An arginine juts from a loop of the target, a plasmid maintenance system killer protein from Spirosomataceae, flanked by a lysine and an aspartate. The binder is an antibody Fv that meets this loop with both chains. Every structure and outcome here comes from computed models of the interface, with nothing measured in a laboratory.

Target sequence: MIIEFDNDDLYNYYLGSFKGKPKFPMAVQNQFRKVVSLFQTASSFSEIKKINSLRIHPLKRDLMGYYSARINDQYRLIFELKSEENGDEVLEIIIIEDLTDYH

Starting design: VH: QVQLLQGGAGLLKPSETLSLTCAVYGGSSDDFDLSWIRQPPGKGLEWIGEIDDEGSTLYNPSLESRISISVDTSKNQVFLRVRFVTAADTAVYFCSGEGEVGGVIVAFDIWGQGTMVTVSS VL: DIVMTQSPLSLPVTPGEPASISCRSSQSYVNRFGRQRLVWYLQKPGQAPHLLIYLASNRASGVPGRFSGSGSGTDFTLKISRVEVEDVGVYYCMQISRTRDTFGQGTKLEIK

The predicted pose of the binder on its target:
Amino acid sequence: MIIEFDNDDLYNYYLGSFKGKPKFPMAVQNQFRKVVSLFQTASSFSEIKKINSLRIHPLKRDLMGYYSARINDQYRLIFELKSEENGDEVLEIIIIEDLTDYH
Amino acid sequence: QVQLLQGGAGLLKPSETLSLTCAVYGGSSDDFDLSWIRQPPGKGLEWIGEIDDEGSTLYNPSLESRISISVDTSKNQVFLRVRFVTAADTAVYFCSGEGEVGGVIVAFDIWGQGTMVTVSS
Amino acid sequence: DIVMTQSPLSLPVTPGEPASISCRSSQSYVNRFGRQRLVWYLQKPGQAPHLLIYLASNRASGVPGRFSGSGSGTDFTLKISRVEVEDVGVYYCMQISRTRDTFGQGTKLEIK
């Protein structure tokens, strides 16, 4: 799937080029990169929803249109799913928004 | 495709309890959120409240003391109760649910047919 | 309380002309990602409402390209580039917050 970042810090973490004091433990950063890579290599959103360890679910209310995926017991990846039609095909785009602790 | 079919309604006297049903077809009531919205004759829409896929409710504060929303997952139905009705509760009542638009969950994409409720004066 | 105010309340239009409907919120609401959870509905005569625009500017599937949404903060606009006869009905904006959904009072679009 197509992956976009609406968070420059997370984009730099994904590339391994983040500069400054780390906000996340290295284990969280490694799992974040692994999960984003899974999203990138998957052909559809339905494929990644089948991965039980990710516990993907939609968010509600003012966050409707966003999803959560598990990184570990403490952290979640927040992303938006956007679908665009191009002729007879549907393009699924994941927009990475936030990496946050559970609350 | 998911469809919402409404039941209940009729003519009520003041102080009675309004009871409405919303039956879910082509899906499960615990797969998405359901809301109740009403529209007095010739007037605009008013959000009443919602029940989520886990059974948690959220209500319009102006109505909160008189309303309850519940689900019976075995019957695939959502219910609205409005206690102590007055003429001001006369309206068409809609149930509505989340739907997917291009793979994205959006609010109020699926609507029931509406149920007219009249409270005599 | 949040109040959503639409303008105009009545909008007579000649087919082929543009139309514009304003929606103003008494309180600015933006989710933690800077996105507006504002929705536009059309209620055609005798029907339940149906979705036109979500997230202030995203057109719902099957909605004609002549419809567009814009705005931020407290001020939002629905535009119809060329009104068609099938566009008649009442247009509602709605804001979704963490605690409630709030409709505007509606704008009746009709052919003059």

Numbering runs sequentially along each chain. Binder residues are marked heavy or light; all others belong to the target.

What do light T99I and light D101Q do in CDR-L3, where light Thr99 grazes Arg61 and light Asp101 forms a salt bridge with it? Computed binding goes down sharply, and the variant cannot be placed reliably on the target. Glutamine lacks the charge that pairs with arginine, a plausible cause, though the two substitutions cannot be separated.

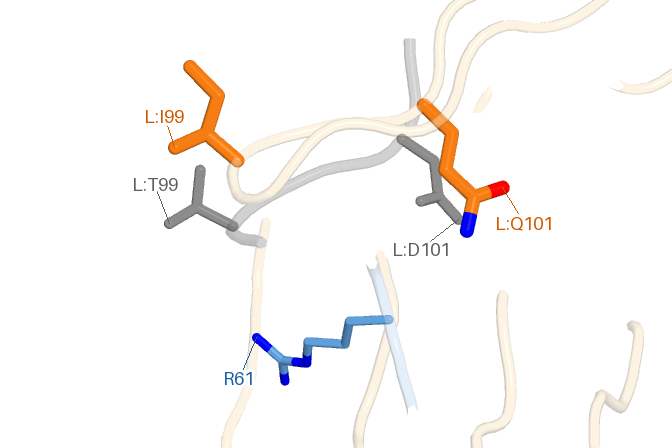
Light D101Q and T99I near the target's Arg61, with old side chains gray, new ones orange and target residues blue. The close-ups each come from a single predicted structure, whose polar contacts are dashed; only those that persist from model to model count as bonds in the text.

How does heavy D33N fare with light F33A? Heavy Asp33 pairs with Lys60, while light Phe33 in CDR-L1 lies against Leu63, Tyr66, Ile78, Glu97 and Asp98. The variant ranks far lower, with no dependable binding mode. Losing either the charge or the ring's broad surface could be responsible.

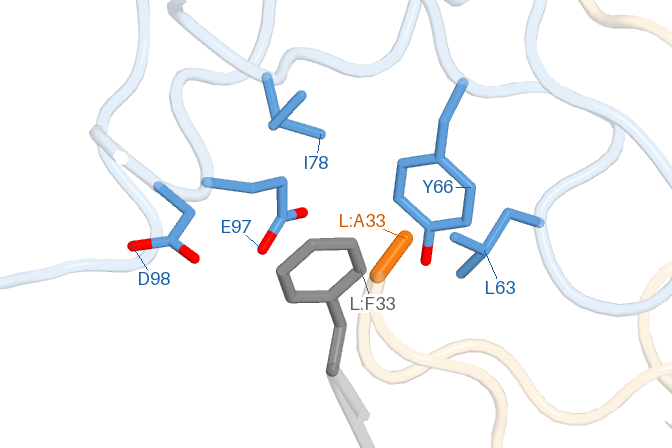
Light F33A, laid onto the earlier pose, with the target's Leu63, Tyr66, Ile78, Glu97 and Asp98.

What about heavy A107S and light N31D? Heavy Ala107 in CDR-H3 touches Met64; light Asn31 rests against Asp62 and Leu63 and hydrogen-bonds to the Asp62 backbone. This is a much poorer predicted binder, and its position is uncertain. Aspartate cannot donate a side-chain hydrogen bond as asparagine does, and may also repel Asp62.

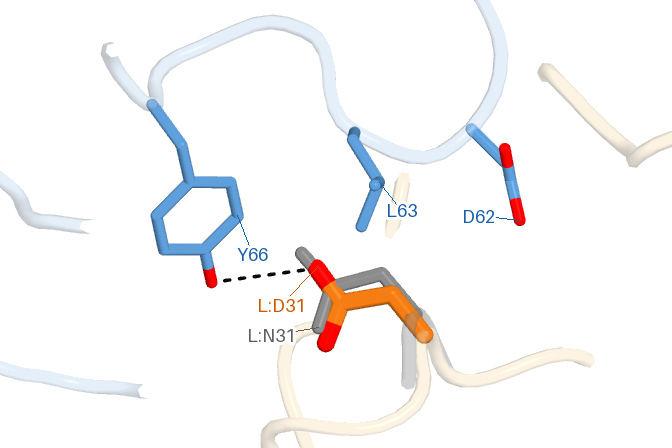
Light N31D beside the target's Asp62, Leu63 and Tyr66.

What follows from light F33I and light I96D, which alter that same ring and a CDR-L3 isoleucine lying against Arg61? The design falls far down the ranking, and no convincing complex emerges. Isoleucine may be a poor stand-in for a flat ring, and aspartate may be costly to bury, even near an arginine.

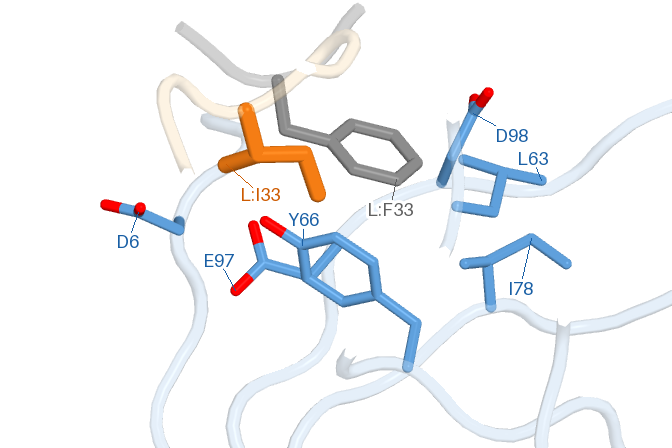
Light F33I with the target's Leu63, Tyr66, Ile78, Glu97 and Asp98.

How do heavy D53P and light R98M compare with the running best, where heavy Asp53 in CDR-H2 pairs with Lys60 and light Arg98 touches Asp62? They rank lower, without a trustworthy pose. Proline removes a salt bridge and constrains the backbone, which could explain the decline, although methionine's share is unknown.

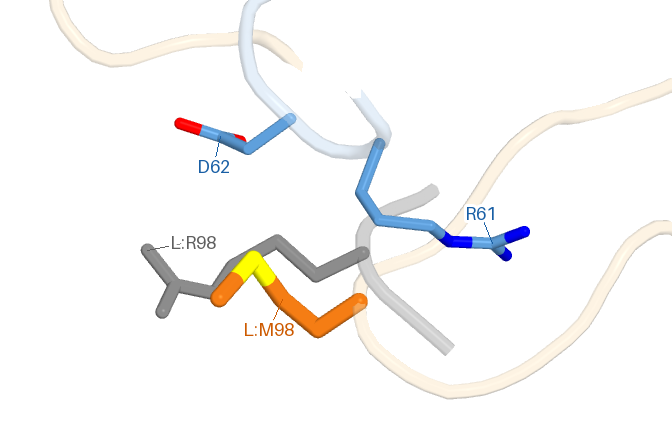
Light R98M near the target's Arg61 and Asp62.

What happens with heavy D53T and light D101G, replacing aspartates that pair with Lys60 and Arg61 respectively? Computed binding drops steeply, and the docking is unresolved. Neither replacement is charged, so both target residues presumably lose a partner at once.

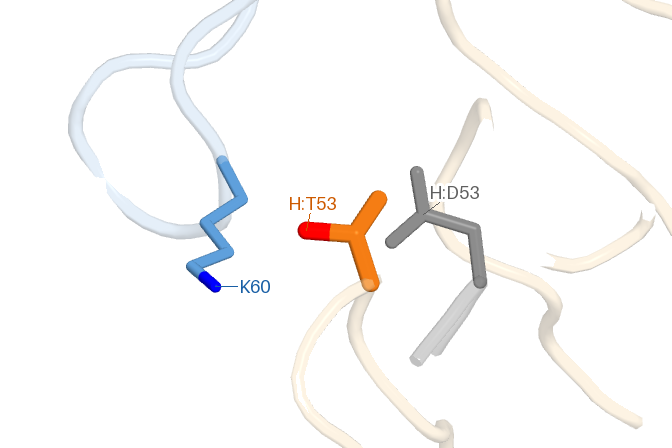
Heavy D53T beside the target's Lys60.

And heavy A107N with light F33Y, changing the alanine against Met64 and the ring against Leu63, Tyr66 and their neighbors? The variant ranks far higher and becomes the running best, carrying both substitutions forward. Light Tyr33 keeps the ring's contacts and adds a hydrogen bond to Asp98, while heavy Asn107 only brushes Arg61 and Met64. The hydroxyl is an appealing explanation, but heavy CDR-H3 also gains contacts with Lys60 and Met64, and neither substitution is tested alone.

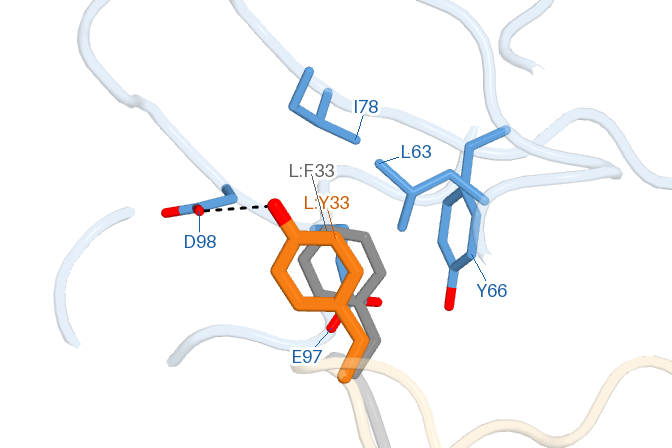
Light F33Y among the target's Leu63, Tyr66, Ile78, Glu97 and Asp98.

Where do heavy V101D and light R98P lead? Heavy Val101 has no lasting target contact, and light Arg98 now hydrogen-bonds through its backbone to Arg61. The result is a poorer predicted binder. Neither new residue engages the target, and light Asn31 loses its bond to the Asp62 backbone. Proline may distort CDR-L3.

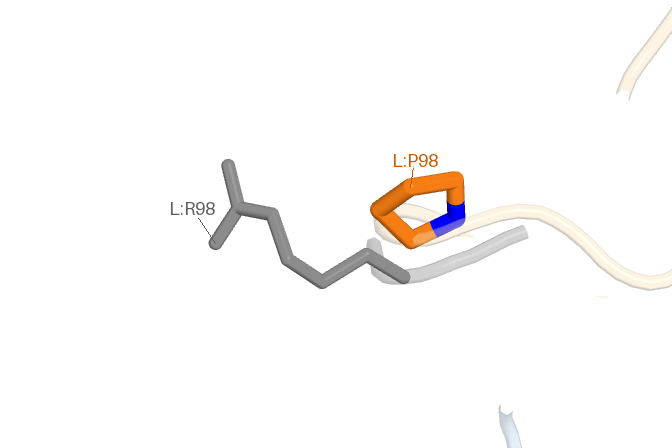
Light R98P, with the old binder laid onto the new pose and no target residue close enough to draw.

What comes of light N31Y and light R32D, when light Asn31 holds Asp62 and Leu63, and light Arg32 sits near the like-charged Arg76? Computed binding goes down a long way. Light Tyr31 still touches Asp62 but loses the backbone hydrogen bond and Leu63, while light Asp32 finds no steady partner. Any relief of repulsion seems outweighed by a poorer fit.

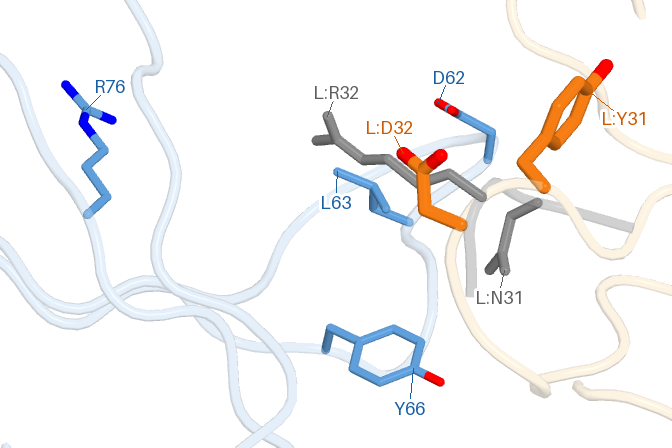
Light N31Y and R32D with the target's Asp62, Leu63, Tyr66 and Arg76.

Do heavy G102K and light I96V make a difference, given that heavy Gly102 now has no steady contact and light Ile96 lies against Arg61? The ranking hardly moves, and the running best stays. The lysine makes no lasting contact, and valine still meets Arg61, suggesting that a slightly smaller nonpolar side chain suffices.

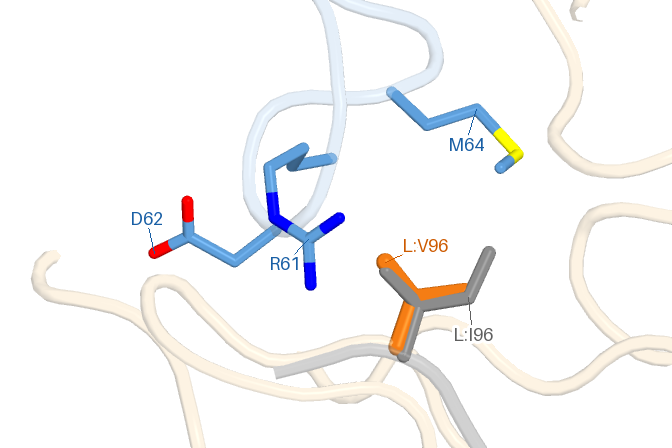
Light I96V beside the target's Arg61, Asp62 and Met64.

What of light A56V and light S97T? Light Ala56 in CDR-L2 is clear of the target, and the backbone of light Ser97 hydrogen-bonds to Arg61. Computed binding is essentially unchanged, so neither is kept. Valine also stays clear, and threonine preserves the bond, probably because it depends little on the side chain.

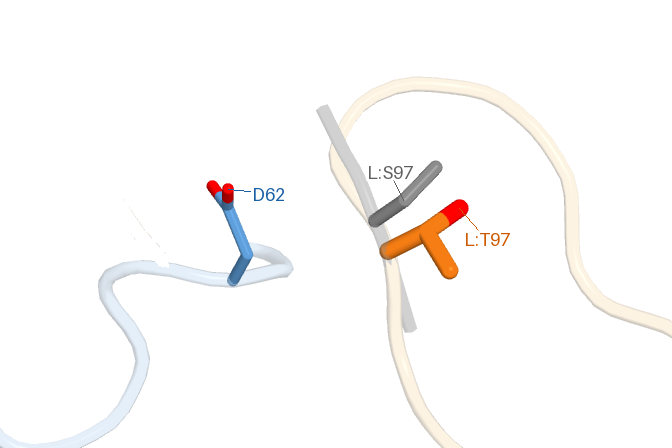
Light S97T near the target's Asp62.

How do light L55E and light R98E fare, replacing a leucine against Met64 and the arginine whose backbone bonds to Arg61? The variant ranks about level and is not adopted. The glutamates approach like charges, Glu80 and Asp62 respectively, yet the backbone bond survives. Rearranged heavy-chain contacts may offset the repulsion, but the contacts give no clear explanation.

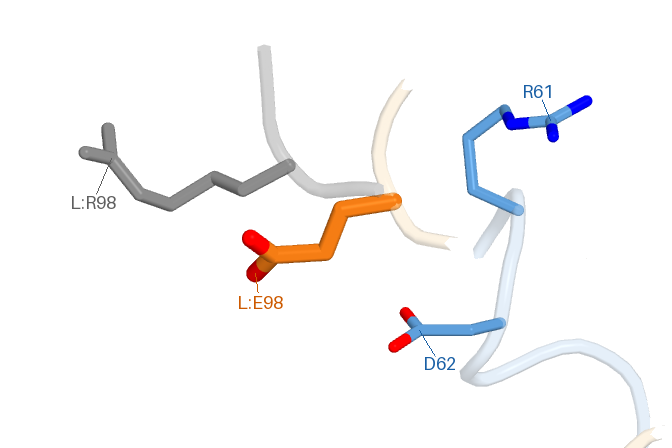
Light R98E with the target's Arg61 and Asp62.

What is the effect of heavy V106L and light D101E, lengthening a valine against Met64 and the aspartate paired with Arg61? The design ranks lower. Glutamate keeps the salt bridge, but the pose shifts and leucine loses touch with the target. Charge alone evidently does not secure the fit; either longer side chain could be responsible.

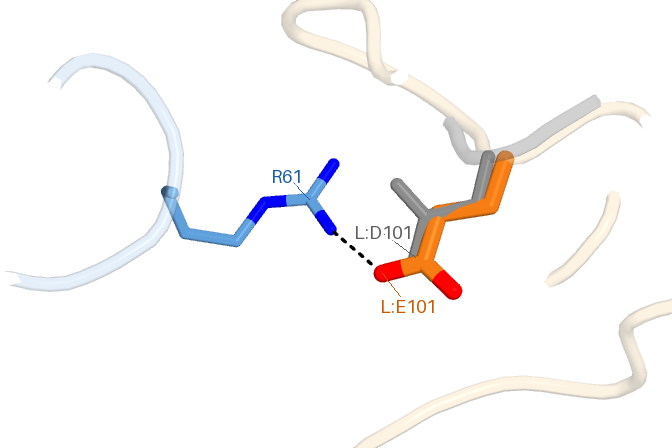
Light D101E and the target's Arg61, with the old binder laid onto the new pose.

What happens with light Y33N and light R37N? The tyrosine covers the Leu63 and Tyr66 patch and bonds to Asp98; the arginine touches Asp62 and Met64 and bonds to the Met64 backbone. Predicted binding is much weaker, with no credible placement. Asparagine probably cannot replace the ring's surface, though the arginine's loss may contribute.

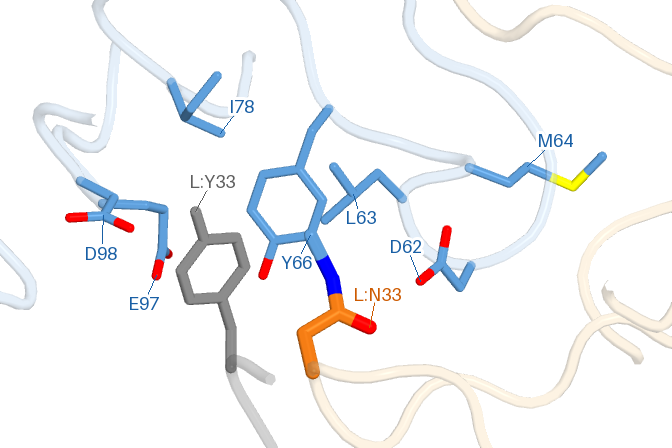
Light Y33N among the target's Leu63, Tyr66, Ile78, Glu97 and Asp98.

How does heavy I105E do with light R37T, altering an isoleucine against Pro58 and Lys60 and that same arginine? This is a better predicted binder, and both substitutions enter the running best. Light Thr37 retains contact with Asp62, while heavy Glu105 merely skims Lys49. The pose shifts, bringing heavy Glu100 against Pro58 and letting the heavy Val104 backbone bond to Lys49. The gain may lie in this repositioning, for which neither substitution can be credited alone.

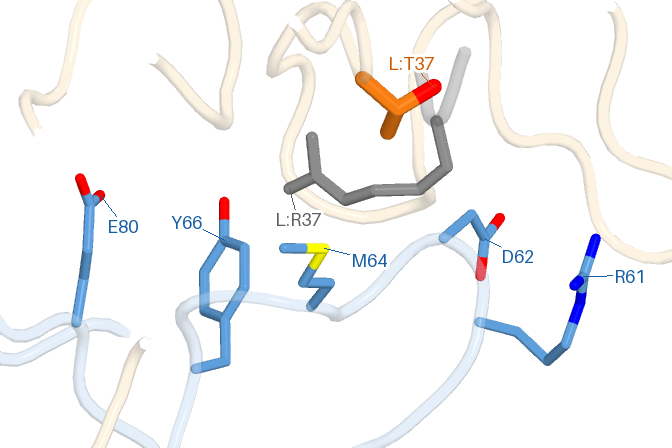
Light R37T with the target's Arg61, Asp62, Met64, Tyr66 and Glu80.

That design is the best overall, combining heavy I105E and A107N with light F33Y and R37T. It ranks far above the start, with a moderately confident predicted interface.

Final design: VH: QVQLLQGGAGLLKPSETLSLTCAVYGGSSDDFDLSWIRQPPGKGLEWIGEIDDEGSTLYNPSLESRISISVDTSKNQVFLRVRFVTAADTAVYFCSGEGEVGGVEVNFDIWGQGTMVTVSS VL: DIVMTQSPLSLPVTPGEPASISCRSSQSYVNRYGRQTLVWYLQKPGQAPHLLIYLASNRASGVPGRFSGSGSGTDFTLKISRVEVEDVGVYYCMQISRTRDTFGQGTKLEIK

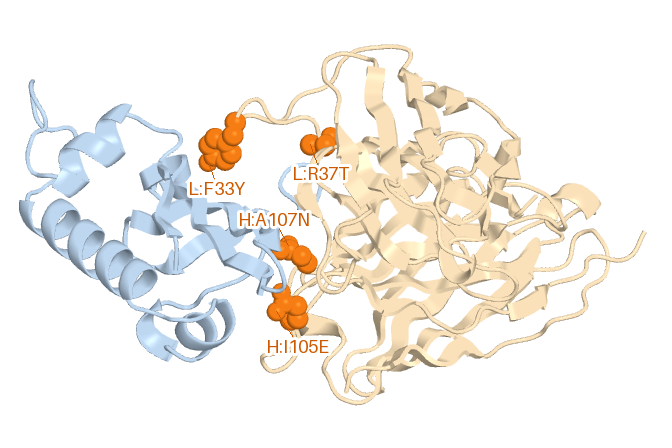
The final complex, with the target pale blue, the binder pale orange and side chains that differ from the start as orange spheres.

Because substitutions come in pairs, lessons about single positions remain inferences. The predictions favor acidic partners for the target's basic loop residues: heavy Asp33 and Asp53 for Lys60, and heavy Glu50 and light Asp101 for Arg61. Arg61 also takes backbone hydrogen bonds from CDR-L3 and nonpolar contact from isoleucine or valine at light 96.

They favor asparagine at light 31 against Asp62, and an aromatic ring at light 33 over Leu63, Tyr66 and Ile78, with tyrosine also reaching Asp98. In the final model, heavy Val106 meets Phe45, Lys49 and Tyr67, heavy Asn107 bonds to the Tyr67 backbone, and threonine serves at light 37. The changes to avoid, on these predictions, are neutralizing those aspartates, removing the ring, replacing light Asn31, and putting aspartate at light 96 or proline at heavy 53 or light 98.